What stands out most about this site? It is an aspartate, in a loop beside a methionine and two prolines, that the starting binder meets with two arginines at once. The target is NADH-quinone oxidoreductase subunit E from Bacteria, a part of respiratory complex I, and the binder is a minibinder of 63 residues. Structures and binding effects alike are computed here, not measured, so whether any of these designs really binds is unknown.

Target sequence: MLKNQTILPQASEMSTDPRLSKRLERMSENSAKLLHQFVSPAGIDEIDHWIAKYPPDEKQSAVLRALMVVQEENGYLTPETMDAVADYLDMPPIAVYEVSTFYNMYEHKPIGRHLINVCTNISCKLRGSSEVVNHLQKRLDVKLGETTSDGKYTLRSVECLGACVNAPMMQVDKDYHENLTPEKIDQVLEQYQ
Starting binder sequence: PSEFDRLFERLEAGEDVMTLLEQVLDHYERLEAENGSVSAAETARAMWLVRRLKARYEAEKRQ

Computed backbone of the complex, before any changes:
């Protein structure tokens, strides 16, 4: 990277100035705590595991997984949690915001205790996914993208859940429910608290 | 917009790194004094800017 062999990793003038070094250390200590405010030690370990898959100067390549960990533990992403991810990965916050809005699996507002994802790609639509969406909207009294008034379910559509041959299908949290009928949908909705 | 964003613009315009670093620290500490703590948003912006200042300083020193 740098050609100058006079780099002294511990002796930078910026880091050795007494007026500045202690003040910088305090900021750094506060910064190091940011992500830990929002993510459990286990979540931090998961993020670190993904960072380790990349060269040390490419920590930002873990951003997609880091955002998922934050969302799984907090329910959704806020500017505050995304700023903490940005700091942890040494990215400008705007770059993290752009990633989070480009991909549709990220939630930016409070969601219900359980997330319903209905497959609505063309193969699923040919097998009746529109009727599944209609049934869910009526049964839950919400539109796509909305959360039930009791906070129990958030209803979404997604392009693929990986099992289109068993359409119509949906995912509730991490559980797959396939070959849906109105009766089966009602039974599934009773399984969650 | 954050004052840290304005300080970053001044860094891009070529202002002295050490002068800007002191102003970053001054503003951060002013926020802490005024509010009791510094928000995640301001801390992340301040730290990102400090890292850019350190990189600029080390590059200038090395030529």

How does the starting binder sit on the target in the model? The aspartate is the target's D90, and the binder's R51 and R52 both form salt bridges with it; R51 also pairs with the target's D87. Nearby, the binder's W48 lies against M91 and P92, while its small A40 and A44 rest on the acidic E80 and D83. All of these binder residues are on helix 3. Helix 2 covers a greasier, more basic stretch: L21 and L25 meet target residues such as M14, L24 and M27, D26 and E29 pair with R23, and E32 pairs with R26. This design is the first reference, and mutations are carried forward only when a step improves on it.

Does A44→E sacrifice binding strength?
Prediction: Yes, strength is sacrificed, and by a large margin. In the reference, A44 is a small side chain on helix 3 resting against the target's D83. With E44 the model finds no placement it trusts, so there are no new contacts to read. A likely reason is that a longer, acidic side chain is a poor neighbor for an acidic residue. The reference stays.

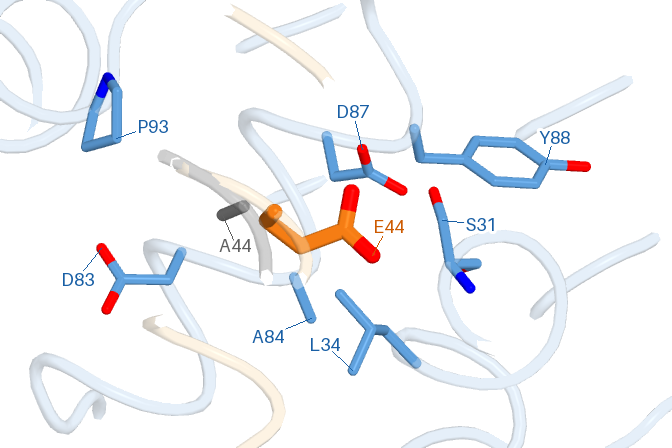
A44→E laid onto the earlier design's pose, old side chain gray, new one orange, and target residues including D83 and D87 blue. Throughout, dashed lines are the polar contacts of just the one model drawn; some don't hold up in repeat predictions, and the text doesn't count them.

Is the A44→Y + K61→W variant an improvement over the reference for binding the target?
Prediction: No, it's a large step backward. A44 touches D83, while K61, further along helix 3, has no steady contact with the target. Neither new aromatic side chain gets a dependable position. The bulk of Y44 may be the trouble, but the step can't separate the two mutations.

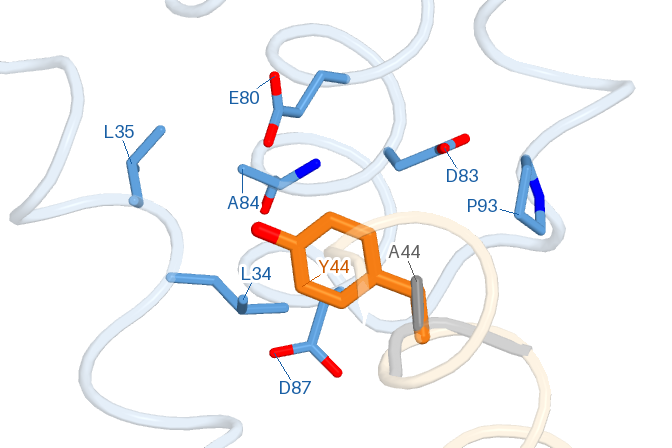
A44→Y laid onto the earlier design's pose, with target residues including L34, D83 and D87.

Does binding survive A40→E intact?
Prediction: No, it weakens greatly. A40, on helix 3, rests against the target's E80. The model can't settle the variant on the target. E40 would bring a negative charge to a negative neighbor, so repulsion is a plausible cause.

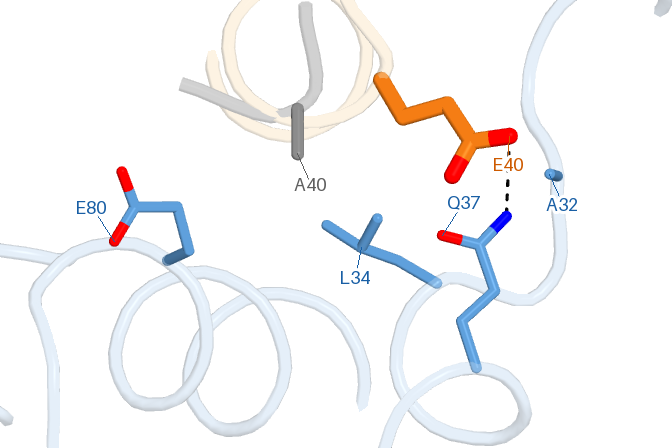
A40→E with target residues A32, L34, Q37 and E80.

Does E32→R + R52→K sacrifice binding strength?
Prediction: Yes, a great deal of it. On helix 2, E32 forms a salt bridge with the target's R26; on helix 3, R52 forms one with D90. No reliable pose remains for either replacement. R32 would face R26 with a like charge, a likely problem, whereas K52 keeps its positive charge. Their shares remain unknown.

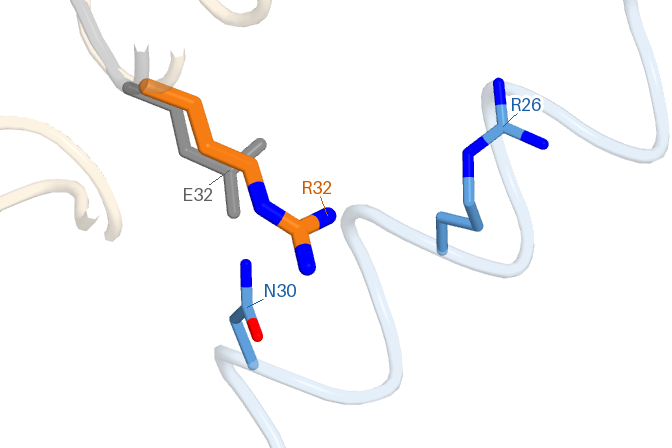
E32→R with target residues R26 and N30.

Is the E58→D variant an improvement over the reference for binding the target?
Prediction: Yes, a plain improvement, and D58 becomes part of the reference. E58, late in helix 3, only grazes the target's S12, and D58 has no steady contact at all. Elsewhere, the binder's M18 picks up L20 while L25 lets go of it. These contacts don't explain the gain.

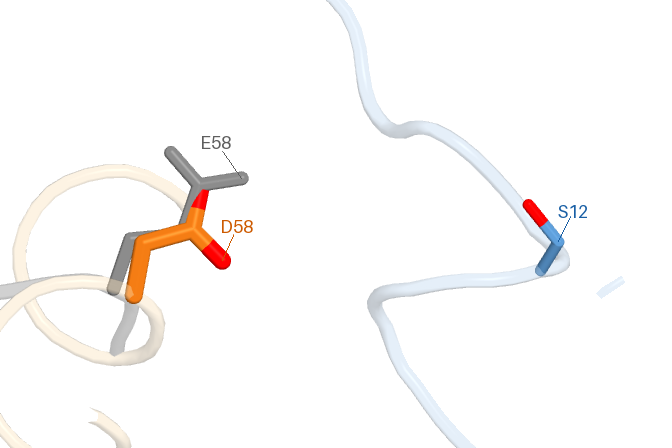
E58→D with target residue S12.

Does binding survive A40→G + R52→Y intact?
Prediction: No, it weakens greatly. In the current reference A40 rests on the target's L34 and E80, and R52 holds its salt bridge with D90. The variant has no trustworthy pose. Y52 can't supply the positive charge that R52 offers D90, which may matter, but G40 arrives in the same step and could be equally to blame.

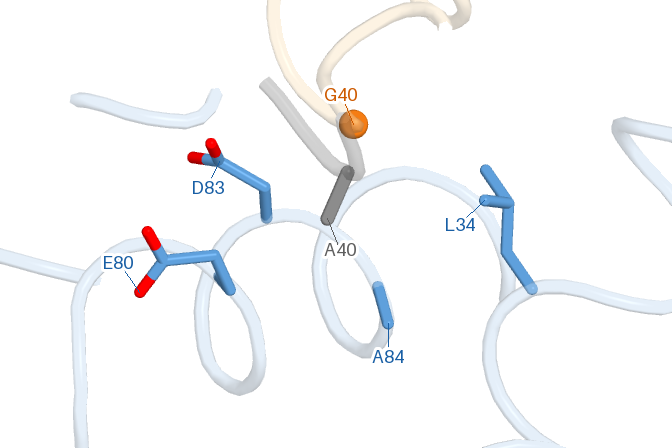
A40→G with target residues L34, E80, D83 and A84.

Does V50→T + R52→L sacrifice binding strength?
Prediction: Yes, much of it, although here the model does place the variant. On helix 3, V50 leaves the target's M27 and T50 meets A11 instead. L52 only skims L8, so the salt bridge with D90 is gone, and R51 loses its own with D87. L25 gains L20 as M18 loses it. Weaker charge pairing with the aspartates is a likely reason, though T50 may contribute.

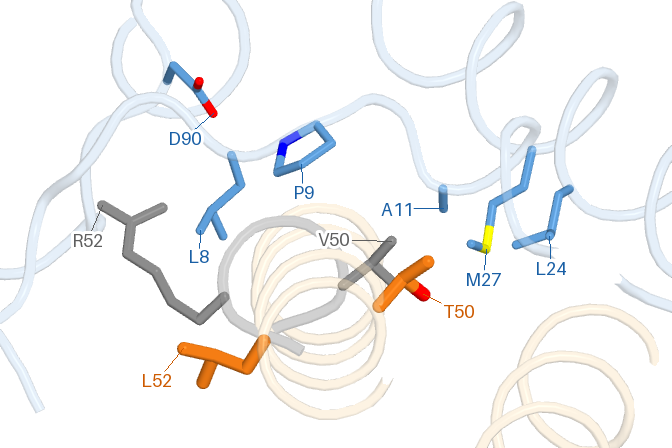
V50→T and R52→L with target residues including L8, A11, M27 and D90.

Is the A41→L + A44→N variant an improvement over the reference for binding the target?
Prediction: No, it's a large step backward. Both alanines are on helix 3: the backbone of A41 hydrogen-bonds to the target's D83, and A44 now rests on D87. The model commits to no pose for the variant. Both new side chains are larger than alanine, so crowding is possible, but neither mutation is isolated.

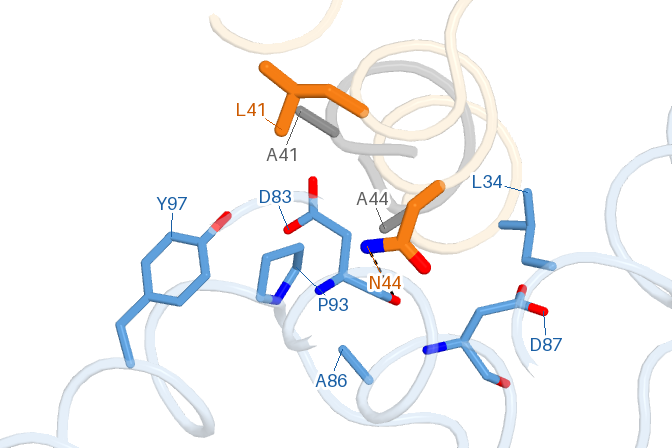
A41→L and A44→N with target residues including L34, D83, D87 and Y97.

Does binding survive E32→Q + W48→H intact?
Prediction: Yes, intact, at about the same strength, so the reference stays as it is. Q32 gives up the salt bridge with the target's R26 and just brushes N30, to which E32 had a hydrogen bond. H48 keeps W48's contact with P92. Elsewhere Y57 gains E13, M18 loses L20, and R52 loses its salt bridge with D90. Keeping an aromatic ring on P92 may help offset the losses.

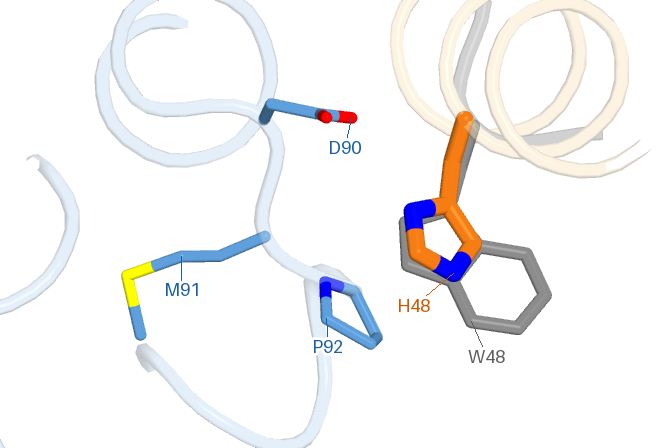
W48→H with target residues D90, M91 and P92.

Does A44→E + K54→D sacrifice binding strength?
Prediction: Yes, to a large extent. A44 rests on the target's D87, and K54, later in helix 3, lies against M14. Neither replacement can be placed with confidence. E44 sets an acid near another acid, a likely fault that fits its earlier failure alone; what D54 adds can't be told.

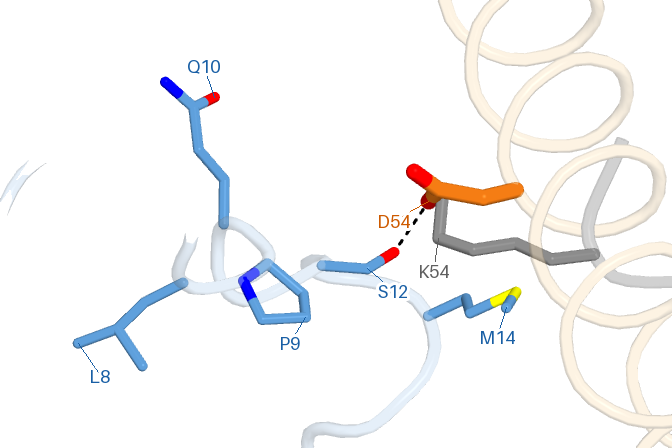
K54→D with target residues including L8, P9, S12 and M14.

Is the E29→D + R51→L variant an improvement over the reference for binding the target?
Prediction: No, it's a large step backward. On helix 2, E29 forms a salt bridge with the target's R23. On helix 3, R51 pairs with both D87 and D90, and its side chain hydrogen-bonds to the backbone of D87. The variant yields no pose worth reading. L51 has no charge to offer the aspartates, a likely cost, while D29 keeps its charge on a shorter side chain. The step doesn't divide the blame.

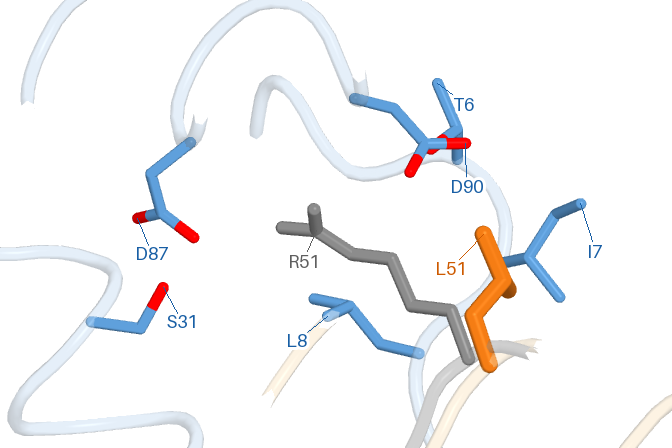
R51→L laid onto the earlier design's pose, with target residues including L8, S31, D87 and D90.

Does binding survive A40→Y + W48→M intact?
Prediction: No, it weakens greatly. On helix 3, A40 touches the target's L34 and E80, and W48 lies on P92. The model gives no firm position for the variant. Y40 is far bulkier than alanine, and M48 lacks an aromatic ring; either could hurt, and nothing here decides between them.

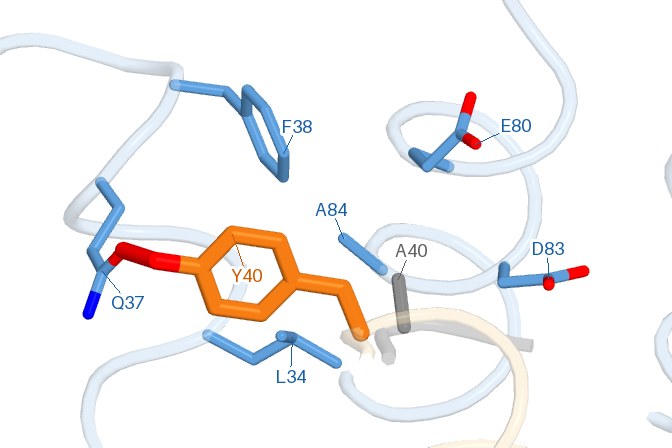
A40→Y with target residues including L34, F38, E80 and D83.

Does W48→Y + K61→R sacrifice binding strength?
Prediction: No, strength plainly improves, and both mutations join the reference. Where W48 meets only the target's P92, Y48 meets D90, M91 and P92. R61, like K61, has no steady contact. Y57 gains E13 and M18 loses L20. The wider contact of Y48 is the likelier reason, though a part for R61 can't be excluded.

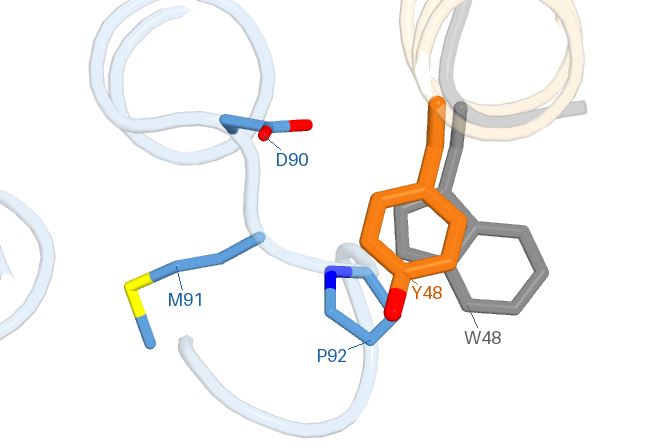
W48→Y with target residues D90, M91 and P92.

Is the Y48→F + R51→E variant an improvement over the reference for binding the target?
Prediction: No, it's a large step backward, and the binder shifts on the target. F48 and E51 both end without steady contacts, giving up D90, M91 and P92 on one side and the pairings with D87 and D90 on the other. R52's salt bridge with D90, A40's contact with L34 and A41's backbone hydrogen bond to D83 go too. L25 gains M27 and R61 a salt bridge with E13, which don't make up for this. Repulsion between E51 and the aspartates is a likely cause; the share of F48 is unknown.

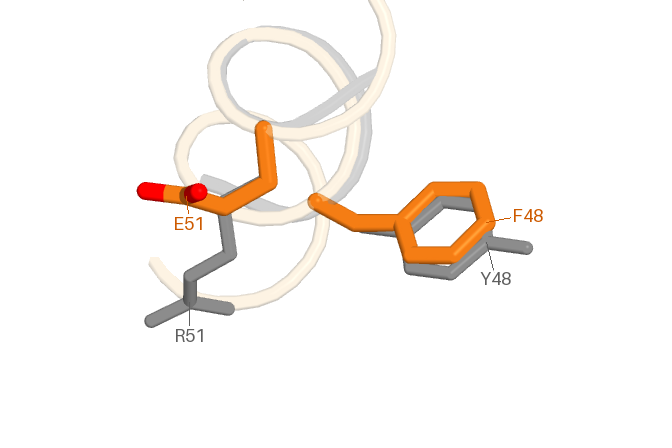
Y48→F and R51→E, the old binder laid onto the new pose, with no target residue close enough to be drawn.

Does binding survive L11→M + A40→E intact?
Prediction: No, it weakens greatly. L11, on helix 1, has no steady contact with the target, and A40 now rests on L34. The variant has no pose the model stands behind. A charged E40 suits greasy L34 poorly, a likely reason that fits its earlier failure alone, though M11 isn't tested separately.

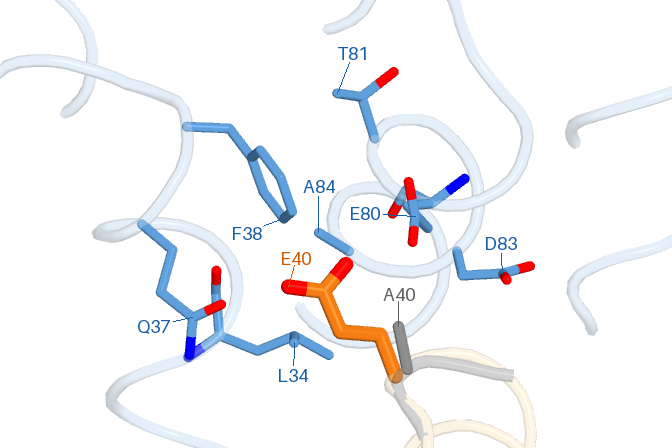
A40→E laid onto the earlier design's pose, with target residues including L34, F38, E80 and D83.

Does L11→F + A40→V sacrifice binding strength?
Prediction: No, strength plainly improves, and both mutations are carried forward. A40 touches only the target's L34, whereas V40 reaches L34, F38, E80, D83 and A84. F11 makes no steady contact, just like L11. R45 gains a salt bridge with D83 and a hydrogen bond to Y97, while A41 loses its backbone hydrogen bond to D83. The added nonpolar surface of V40 is a likely reason, but F11 isn't ruled out.

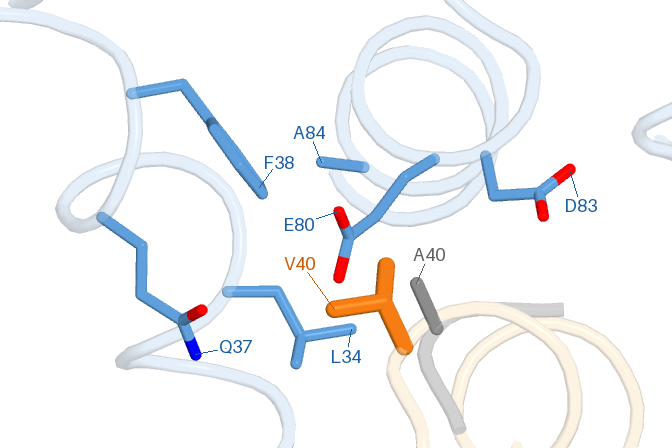
A40→V with target residues including L34, F38, E80, D83 and A84.

Is the L25→M + K54→A variant an improvement over the reference for binding the target?
Prediction: No, it's on par, and the reference stands. On helix 2, M25 swaps the target's M27 for L20 and keeps R23 and L24. On helix 3, A54 loses P9 but keeps M14. D58 gains packing and a hydrogen bond with S12, and M18 gains L20; L21 loses L24, and E29 its packing on R23. Gains and losses may simply cancel.

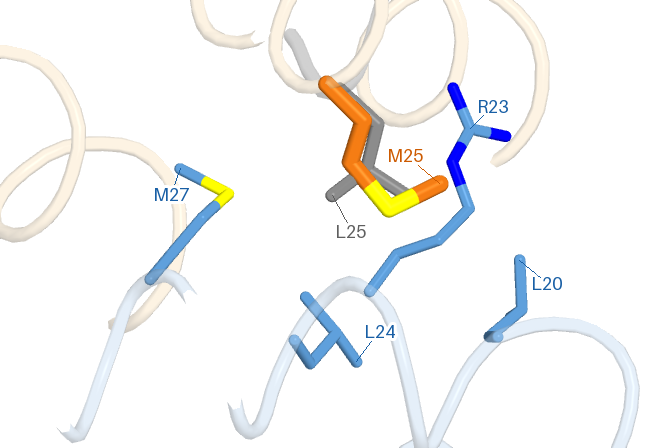
L25→M with target residues L20, R23, L24 and M27.

Does binding survive R51→Q intact?
Prediction: No, it weakens, plainly rather than drastically. R51's salt bridges with the target's D87 and D90 disappear, as does its hydrogen bond to the backbone of D87. Q51 merely skims D90, and R52 loses its salt bridge there too. This mutation comes alone, so the loss belongs to it, and the missing positive charge is the likely reason.

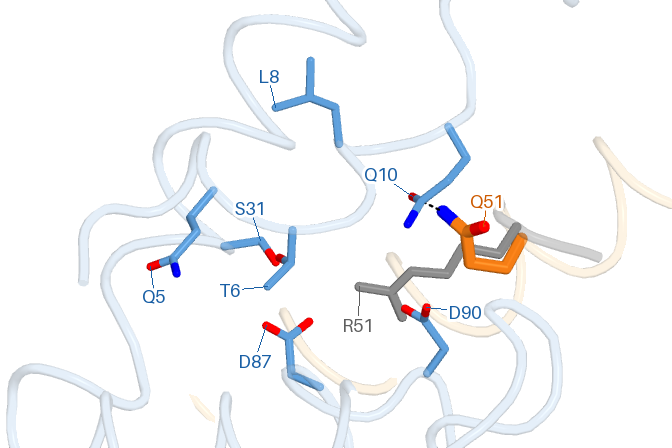
R51→Q with target residues including L8, S31, D87 and D90.

Which design is the best overall? It is the last reference, which carries E58→D, W48→Y, K61→R, L11→F and A40→V. Its predicted binding is far stronger than the starting design's.

Final binder sequence: PSEFDRLFERFEAGEDVMTLLEQVLDHYERLEAENGSVSVAETARAMYLVRRLKARYDAERRQ

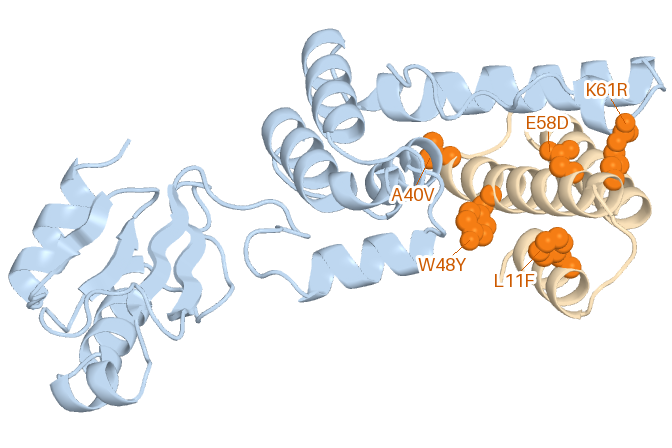
The whole final complex, target pale blue and binder pale orange, with the side chains that differ from the start as orange spheres.

What does this target want from a binder? The predictions favor positive charge facing the target's D87 and D90. R51 has the clearest support, since losing its charge costs strength even when nothing else changes. R52 probably helps, but it is never tested alone.

Which side chains suit the rest of helix 3? Position 48 favors tyrosine across D90, M91 and P92, with the doubt that it arrives alongside K61→R. Position 40 favors a modest nonpolar side chain such as valine, though that gain is shared with L11→F. Position 44 favors staying alanine: glutamate fails there alone, and tyrosine and asparagine fail in company.

What does helix 2 need? In the model, L21 and L25 cover the greasy surface around M14, L24 and M27, and M25 looks tolerable. Acids at 26, 29 and 32 face R23 and R26. Q32 is tolerated alongside H48, so the salt bridge at 32 may be helpful rather than essential.

What is best avoided? The predictions speak most clearly against glutamate at 40 or 44, beside the target's own acids, and against removing the charge of R51.